Recognition of a Streptomyces acyl carrier protein by an antibody Fv

The starting design was an antibody Fv modeled against a Streptomyces acyl carrier protein. All structures and effects on binding described here were computed, and none was tested at the bench.

Target sequence: MSIPPEYLPDSIDQVDPAAVLAMVSEVLGIDVPVDGTFIGHGGDSFNAVVLIFRIHEAWGVEMDLLTVLNSTPNGIIQALNAALAEIQR

Starting design: VH: EVQLVESGGALVQPGRSLRLSCAASGFTFNFDSRHWVRQAPGKGLEWVSGISGLSGRTGYADSVKGRFTISRDNAKNSLYLQVNSLRAEDTALYYCVKVDVGHDLPSRKLIVRDYWGQGTLVTVSS VL: DIVMTQFPLSLPVTPGEPASISCRSSQSLSSLAGFSLLDWYLQKPGQSPQLLIYLGSIRASGVPDRFSGSGSGTDFTLKISRVEAEDVGVYYCMQSIGPRTFGQGTRLEIK

Folding the sequences together gives this model.
Amino acid sequence: MSIPPEYLPDSIDQVDPAAVLAMVSEVLGIDVPVDGTFIGHGGDSFNAVVLIFRIHEAWGVEMDLLTVLNSTPNGIIQALNAALAEIQR
Amino acid sequence: EVQLVESGGALVQPGRSLRLSCAASGFTFNFDSRHWVRQAPGKGLEWVSGISGLSGRTGYADSVKGRFTISRDNAKNSLYLQVNSLRAEDTALYYCVKVDVGHDLPSRKLIVRDYWGQGTLVTVSS
Amino acid sequence: DIVMTQFPLSLPVTPGEPASISCRSSQSLSSLAGFSLLDWYLQKPGQSPQLLIYLGSIRASGVPDRFSGSGSGTDFTLKISRVEAEDVGVYYCMQSIGPRTFGQGTRLEIK
């Protein structure tokens, strides 16, 4: 459950959903919507590894391979936000 | 062609501060992590600090925690290192490093490139 | 911090002969995706370091195929099948699973 934008404390980072969608789309070579799983959009383990590396460079967190493969872009965004909140705690 | 140029190194007394800068030119992606790596004269490489491309998440070597602060300005393609409370052991050539992660779909290759500047020399001497 | 230990620290080699450099980490460098977060760098005399190998075994662009990386977990090896004069310099392994750390370096020299 996300906090409304006007109430976010300065110490909590929320990823830009557009940046995640752009990255997933670039990794897959297609424009993807926010739903439908990574596998459902034609992603395989190679694409997922590329995304894991790209996410690590951009946000400093390591995503789980099976999580990436089985998640929607929205699910990836939620997992990223959770991972960033955990590190910052 | 991606190029990194460091600046701000100087000869200073212990306890003083400097701000190191790194300007990137050529085609760059804002998603890339940036790093500072130093090399004391005649010694090996030591990673100092890194910053993520988008989240701004930072990391520091234990030897510099609390004294050094990394930051980036993506609009200016620039990386900074504020170096405070300098000690003799901080004497080194400070390199700016940019890590690019890409891929090639037809060949199914993950492609990693890194770029290093020439370094800027910090000398801490009484 | 993860300690990276290289062997040997000095490596004199006759041109045309093979060379082998070992790197050991104080803990496993395997990520959740199963890849080794271990890179190899070469610093030629008077130059900035350059990436040779990433993810334990993948050659960086432009790196000749006489360079190869292998290993997993805590033990890694860089091999040069036939050393050339241009290969002179200091070789470093680096881990990136945590805050990055380098090995001490291996100085490769022509004898």
């Amino acid at each position: 459950m996300s906090i409304p934008p006007e109430y976010l404390p300065d110490s909590i980072d929320q990823v830009d959903p557009a940046a995640v969608l752009a990255m997933v789309s670039e990794v897959l070579g297609i424009d993807v919507p926010v739903d439908g799983t990574f596998i459902g959009h034609g992603g395989d383990s190679f694409n997922a590894v590329v995304l894991i590396f790209r996410i690590h460079e951009a946000w400093g967190v390591e995503m789980d391979l099976l999580t990436v493969l089985n998640s929607t872009p929205n699910g990836i965004i939620q997992a990223l936000n959770a991972a960033l909140a955990e590190i910052q705690r | 062609e991606v190029q990194l140029v460091e600046s701000g190194g100087a000869l200073v007394q212990p306890g003083r501060s400097l701000r190191l800068s790194c300007a990137a030119s050529g085609f760059t992606f804002n998603f890339d992590s940036r790093h500072w790596v130093r090399q004391a004269p005649g010694k090996g490489l030591e990673w100092v600090s890194g910053i993520s491309g988008l989240s701004g998440r930072t990391g520091y070597a234990d030897s510099v925690k609390g004294r050094f602060t990394i930051s980036r300005d993506n609009a200016k393609n620039s990386l900074y290192l504020q170096v405070n409370s300098l000690r003799a052991e901080d004497t080194a050539l400070y390199y700016c490093v940019k890590v690019d992660v890409g891929h090639d779909l037809p060949s199914r290759k993950l492609i990693v490139r890194d770029y290093w500047g020439q370094g800027t020399l910090v000398t801490v001497s009484s | 911090d993860i300690v990276m230990t290289q062997f040997p620290l000095s490596l004199p080699v006759t041109p045309g002969e093979p060379a082998s450099i070992s790197c050991r980490s104080s803990q496993s460098l395997s990520s959740l995706a199963g890849f080794s977060l271990l890179d190899w760098y070469l610093q030629k005399p008077g130059q900035s370091p350059q990436l040779l190998i990433y993810l334990g075994s993948i050659r960086a662009s432009g790196v000749p195929d006489r360079f190869s990386g292998s290993g997993s977990g805590t033990d890694f090896t860089l091999k040069i099948s036939r050393v050339e004069a241009e290969d002179v310099g200091v070789y470093y392994c680096m881990q990136s699973i945590g805050p990055r750390t380098f090995g001490q370096g291996t100085r490769l020299e022509i004898k």

Heavy and light chain residues carry the prefixes H: and L:, and target residues carry none. Numbering runs sequentially along each chain, without an antibody numbering scheme.

The Fv sat mainly along the target helix running from F46 to W59. At one end, CDR-H2 lay against W59 and hydrogen-bonded to the backbone from E57 to G60, while in CDR-H1, H:F31 touched M23 and H:S33 bonded to E57. CDR-H3 stretched along the helix, covering V50, F53 and R54 and reaching D44 with a salt bridge from H:R108. The light chain met V49, F53 and E62. This was the first working design, and each variant was made from, and compared with, the working design of the moment.

1. H:S33T/L:F35P was far less likely to bind, by the model, and gave no reliable complex. Threonine kept the hydroxyl that had bonded to E57 but added a methyl group, while proline removed the CDR-L1 ring resting on V49. Crowding or lost nonpolar contact could have been responsible.

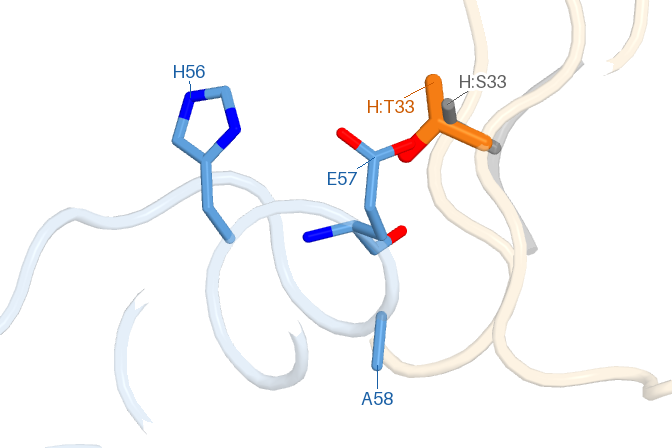
H:S33T near H56, E57 and A58, overlaid on the earlier pose, with the old side chain gray, the new one orange and target residues blue, as in all close-ups. Throughout, dashed lines are the polar contacts of just the one model drawn; the discussion ignores those that don't recur across predictions.

2. For H:S52F/H:L110H/L:L32I, predicted affinity was much lower, and the Fv found no dependable placement. A bulky ring replaced the serine beside W59, and polar histidine replaced the CDR-H3 leucine covering V50 and F53. Isoleucine also introduced branching next to the CDR-L1 backbone that had bonded to E62.

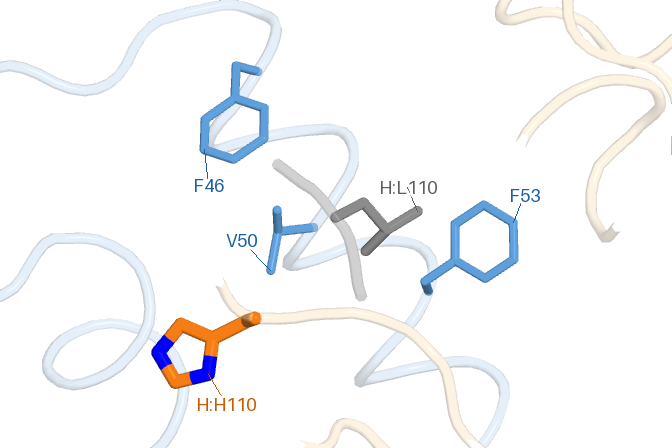
H:L110H with F46, V50 and F53, overlaid on the earlier pose.

3. H:S33R/H:S52W/H:S55L was expected to hurt greatly, and its binding geometry was uncertain. Each serine had lain against E57 or W59, where the chains came close enough for backbone hydrogen bonds. Larger side chains may not have fitted, even an arginine with a charge complementary to E57.

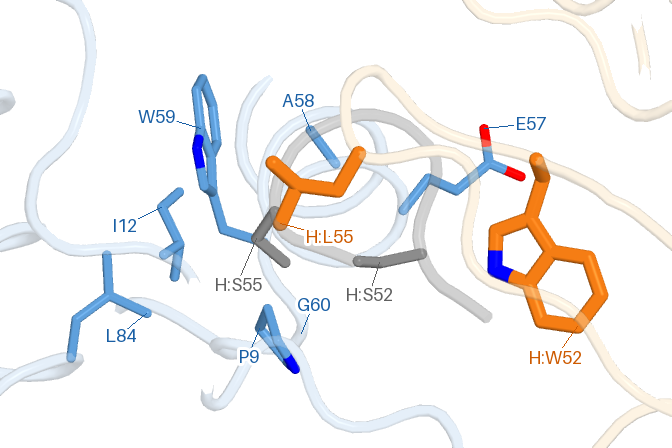
H:S55L and H:S52W with E57, A58, W59 and G60.

4. With H:F31Y/H:S52L/L:S31K, predicted binding was stronger, and this became the working design. Tyrosine stayed on M23, leucine stayed on W59, and lysine turned a glancing contact with acidic E62 into a fuller one. L:L32 gained I52 and F53, and H:H103 bonded to R54. These gains apparently outweighed the loss of several hydrogen bonds to the A58–G60 backbone, although no single substitution could be credited.

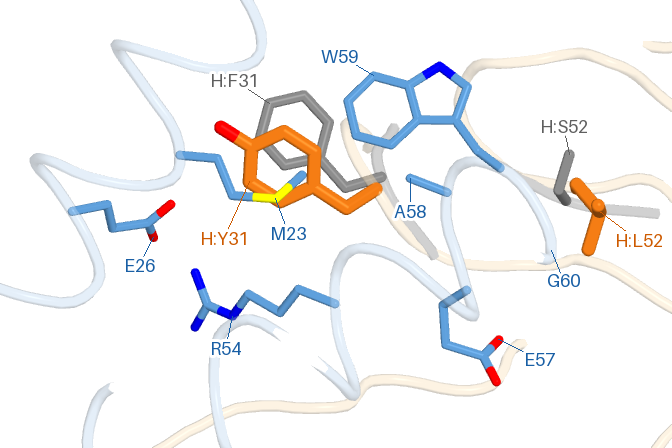
H:F31Y and H:S52L with M23, E26, R54, A58 and W59.

5. H:S33K/H:G53N/H:L54I lowered predicted affinity. Lysine still touched E57 but made its hydrogen bond to H56 instead. In CDR-H2, asparagine lost the glycine's backbone bond to E57, and isoleucine kept its nonpolar contacts but lost the backbone bond to A58. Although H:S55 gained a bond to A58, the H:H103–R54 bond and a salt bridge from L:R100 to E57 disappeared. Disruption around E57 was a plausible cause.

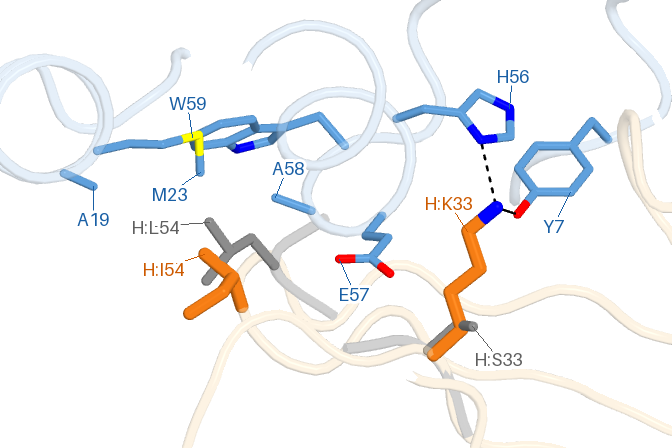
H:L54I and H:S33K with H56, E57, A58 and W59.

6. By the model, H:S55V/H:V99A/H:V101T was much less likely to bind, and no trustworthy arrangement emerged. Valine put a branched side chain into CDR-H2 beside A58 and W59. In CDR-H3, alanine shortened a residue that had only grazed E57, and threonine brought a hydroxyl to a nonpolar contact with F53. Their separate effects were unresolved.

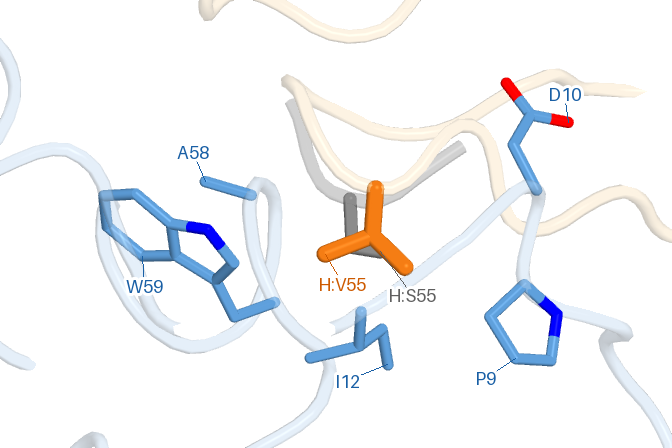
H:S55V with A58, W59 and nearby P9, D10 and I12.

7. H:G53E/H:R108S/L:L55N made predicted binding far weaker and left the complex poorly defined. Glutamate placed a negative charge where glycine had approached E57. Serine gave up the charge and reach that had served D44 and F46, and asparagine replaced a CDR-L2 leucine on F53. Each looked a poorer chemical match for its neighbors.

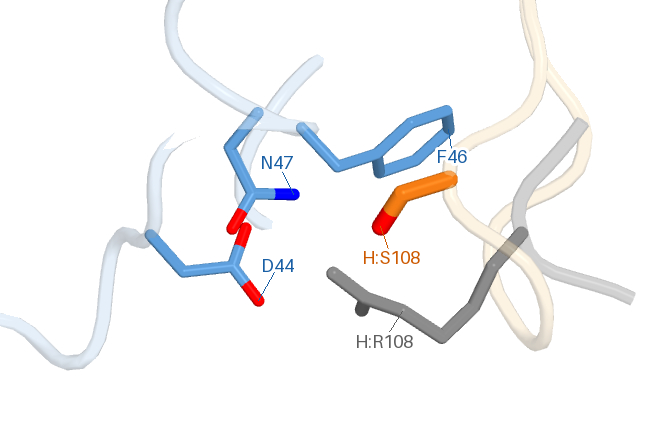
H:R108S with D44, F46 and N47, overlaid on the earlier pose.

8. H:L52T/H:V112I made predicted binding far stronger and was adopted as the working design. Threonine kept the W59 contact, and bonds from H:G53 to A58 and from H:S55 to W59 returned, suggesting that a compact residue let CDR-H2 seat more closely. In CDR-H3, isoleucine reached F53, which the shorter valine had not held, and H:V101 gained contact with R54. Either substitution, or both, could have supplied the benefit.

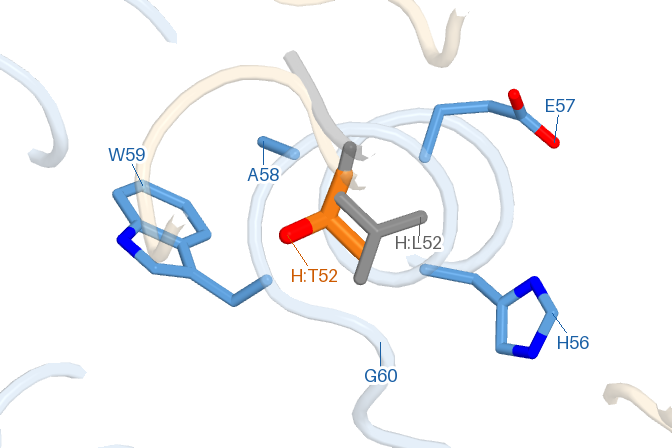
H:L52T with E57, A58, W59 and G60.

9. Predicted affinity fell steeply with H:Y31R/H:L110P/L:L32T. Arginine formed a salt bridge with E26, but it also approached the like charge of R54 and lost the backbone bond to A58. Proline touched F46 and V50 but left F53, while threonine lost the leucine's whole hold on I52, F53, H56 and E62. The new ion pair seemingly could not repay the uncovering of this largely nonpolar surface.

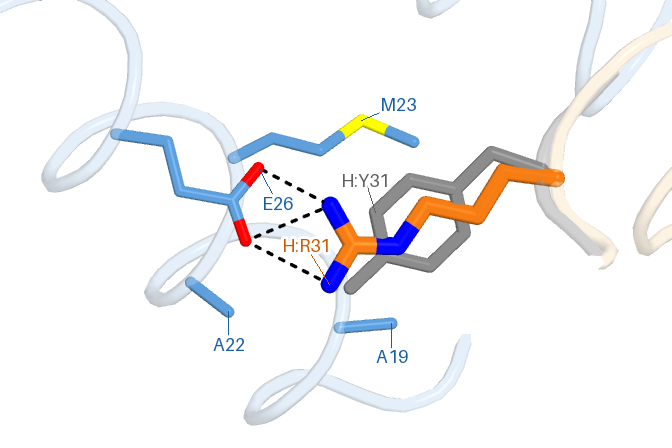
H:Y31R with A19, A22, M23 and E26.

10. H:L105F/H:K109R/L:L32F was less likely to bind, by the model. Phenylalanine at L:32 retained the leucine's partners, including the backbone bond to E62. The CDR-H3 substitutions lost only faint contacts around F46, and H:H103 traded F46 for V27. These modest changes did not clearly explain the decline.

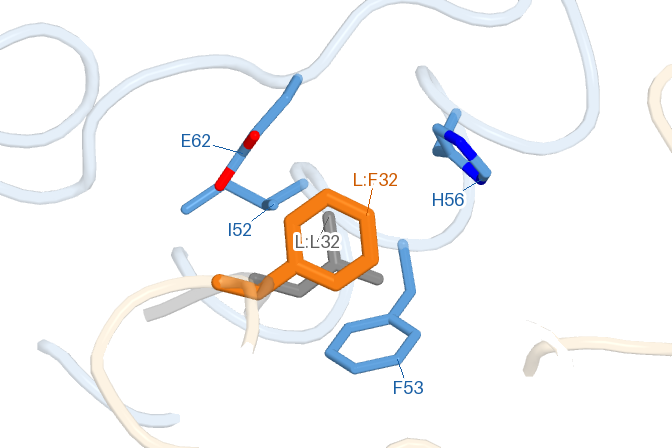
L:L32F with I52, F53, H56 and E62.

11. H:V101L/H:H103L/L:K31P was expected to hurt substantially. Leucine at H:101 kept F53 and its backbone bond to R54, but no longer nestled against R54 and E57. Leucine at H:103 exchanged V50 for N47, and proline lost E62. The Fv moved on the target, and H:L110 came away from V50 and F53, suggesting that shape mattered here as well as nonpolar character.

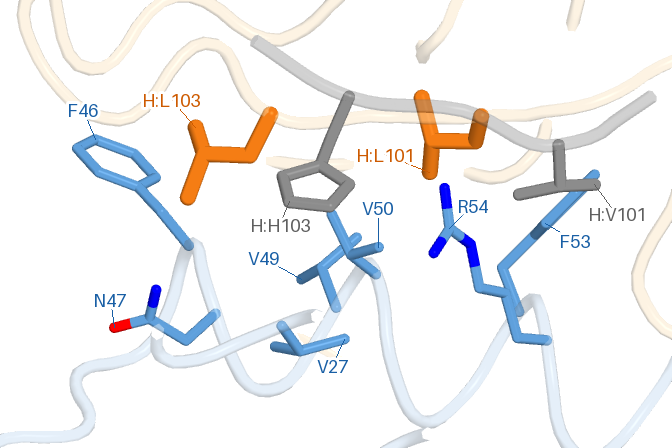
H:H103L and H:V101L with F46, N47, V50, F53 and R54.

12. For H:V101D/H:D104H/L:F35T, predicted binding was much weaker, with no credible docking. Aspartate brought a negative charge to a site near R54 but also bordered by F53 and acidic E57. Threonine removed the ring covering V49 and F53. Both seemed likelier causes than histidine, which replaced a residue that had only brushed F46.

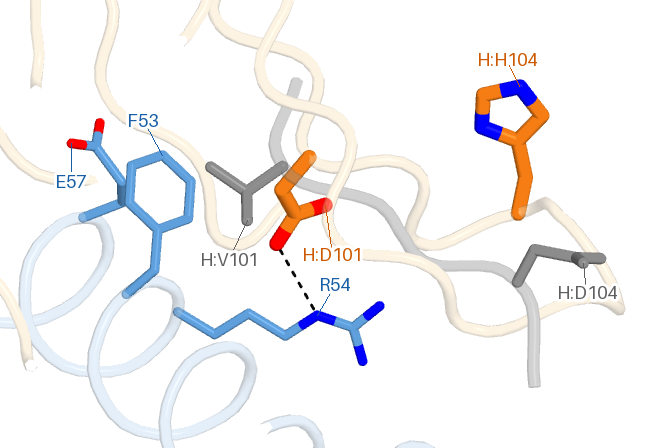
H:V101D and H:D104H with F53, R54 and E57.

13. H:S33N/H:I112Y sharply reduced predicted affinity. Asparagine touched E57 without the serine's hydrogen bonds. Tyrosine still met F53, but H:V99 lost E57 and H:V101 lost R54. The larger side chains may have kept the base of CDR-H3 from settling against the helix.

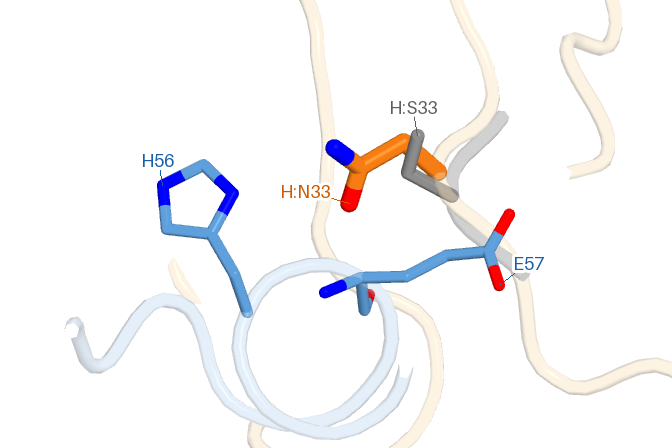
H:S33N with H56 and E57.

14. H:H103Y/L:S30I/L:P99N raised predicted affinity and became the working design. Tyrosine kept the histidine's contacts with F46 and V50, added R54, and hydrogen-bonded to the E26 backbone. H:Y31 also gained contact and a hydrogen bond with R54. A ring with a polar tip seemed well suited to this mixed surface. Neither light chain position, in CDR-L1 or CDR-L3, engaged the target, but indirect effects could not be excluded.

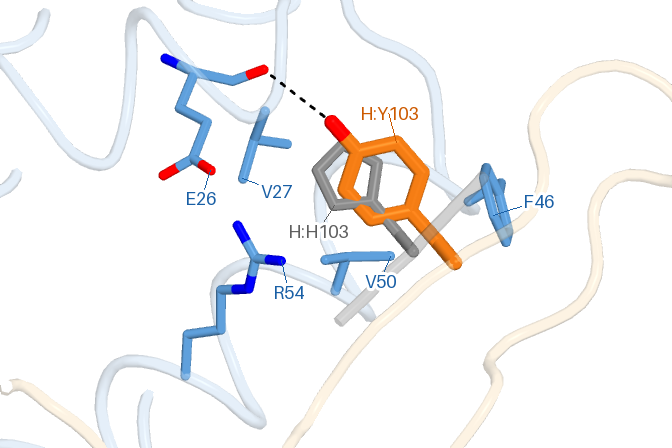
H:H103Y with E26, V27, F46, V50 and R54.

15. H:R57K/H:V99T left predicted binding about the same and was not kept. At the edge of CDR-H2, lysine retained I87 but lost L84. Threonine, similar in shape to valine, still lay against E57. Both positions appeared to tolerate these conservative changes.

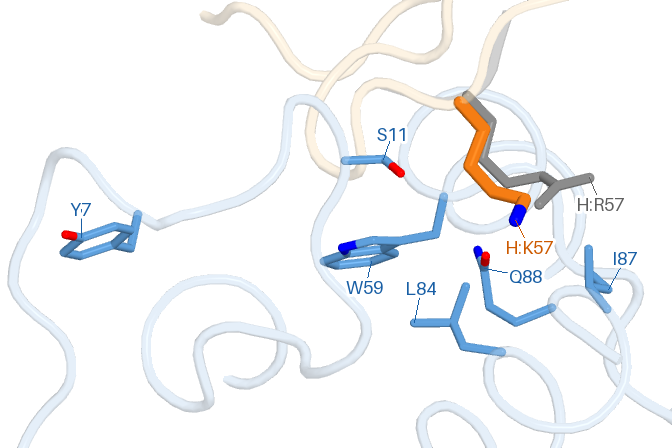
H:R57K with W59, L84, I87 and Q88.

16. With H:F29S/H:R34M/H:R57K, predicted affinity was essentially unchanged, and the working design stood. Neither CDR-H1 position held the target before or after, and lysine again lost L84. The Fv repositioned, with H:Y103 exchanging E26, F46 and R54 for V27 and a hydrogen bond to N47. The tyrosine thus seemed to have more than one acceptable seat.

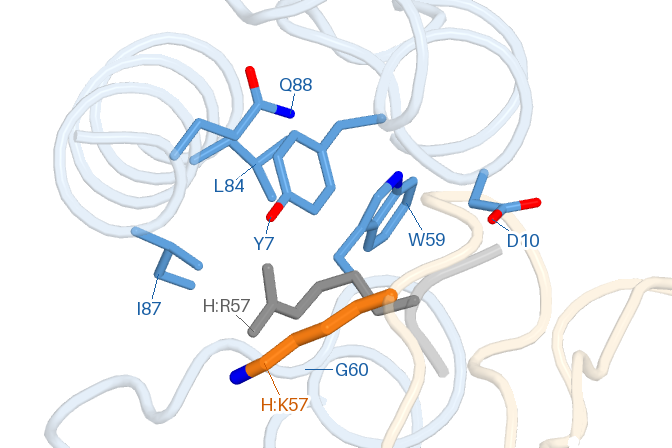
H:R57K with W59, G60, L84 and I87.

17. H:G102H/H:R108Y/L:L55I was far less likely to bind, by the model. Histidine, like glycine, only skimmed R54, and isoleucine stayed on F53. Tyrosine at H:108 preserved the F46 contact but could not form the salt bridge to D44. H:Y31 and H:Y103 also lost contacts around R54 and E26. Since similar losses at H:Y103 had been tolerated in variant 16, the missing salt bridge was a reasonable suspect.

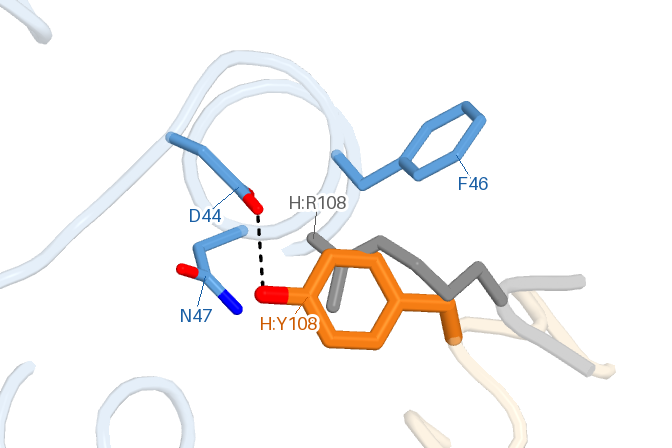
H:R108Y with D44, F46 and N47.

18. H:R57K/L:I97V was expected to make little difference and was not adopted. Lysine once more held I87 without L84, and the CDR-L3 position remained out of contact. L:K31 gained a salt bridge with E62 while H:Y31 lost R54, changes that may have offset each other.

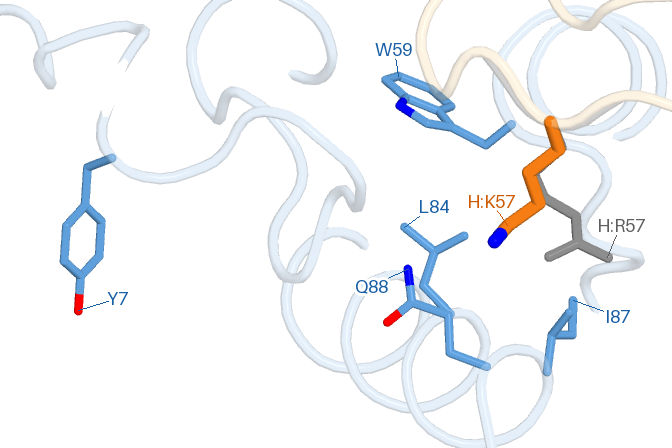
H:R57K with Y7, W59, L84 and I87.

The best design overall was variant 14, which carried H:F31Y/H:S52T/H:H103Y/H:V112I/L:S30I/L:S31K/L:P99N relative to the start. Its predicted binding was far stronger than that of the starting design, and its interface was modeled with confidence.

Final design: VH: EVQLVESGGALVQPGRSLRLSCAASGFTFNYDSRHWVRQAPGKGLEWVSGITGLSGRTGYADSVKGRFTISRDNAKNSLYLQVNSLRAEDTALYYCVKVDVGYDLPSRKLIIRDYWGQGTLVTVSS VL: DIVMTQFPLSLPVTPGEPASISCRSSQSLIKLAGFSLLDWYLQKPGQSPQLLIYLGSIRASGVPDRFSGSGSGTDFTLKISRVEAEDVGVYYCMQSIGNRTFGQGTRLEIK

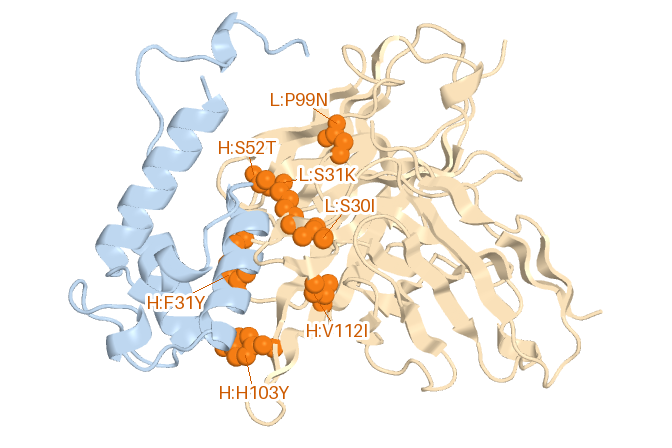
The whole final complex, with the target pale blue, the binder pale orange and side chains that differ from the start as orange spheres.

Because substitutions were always combined, preferences at single positions remained inferences. The predictions favored nonpolar cover for F53 and its neighbors V49, V50 and I52, supplied by H:V101, H:L110, H:I112, L:L32, L:F35, L:L37 and L:L55. Along E57 to W59, they favored compact residues that allowed close hydrogen bonding: serine at H:33 and H:55, glycine at H:53 and threonine at H:52, with H:L54 lying against A58 and W59. Tyrosines at H:31 and H:103 suited the mixed surface around M23, E26 and R54, while arginine at H:108 and lysine at L:31 complemented D44 and E62. H:57, at the rim, accepted either arginine or lysine.

The predictions argued against enlarging H:33, H:53 or H:55, placing an aromatic ring at H:52, or changing the shape or polarity of H:V101. They also disfavored positive charge at H:31 beside R54, loss of the salt bridge to D44, and polar residues or proline in the nonpolar cover around F53.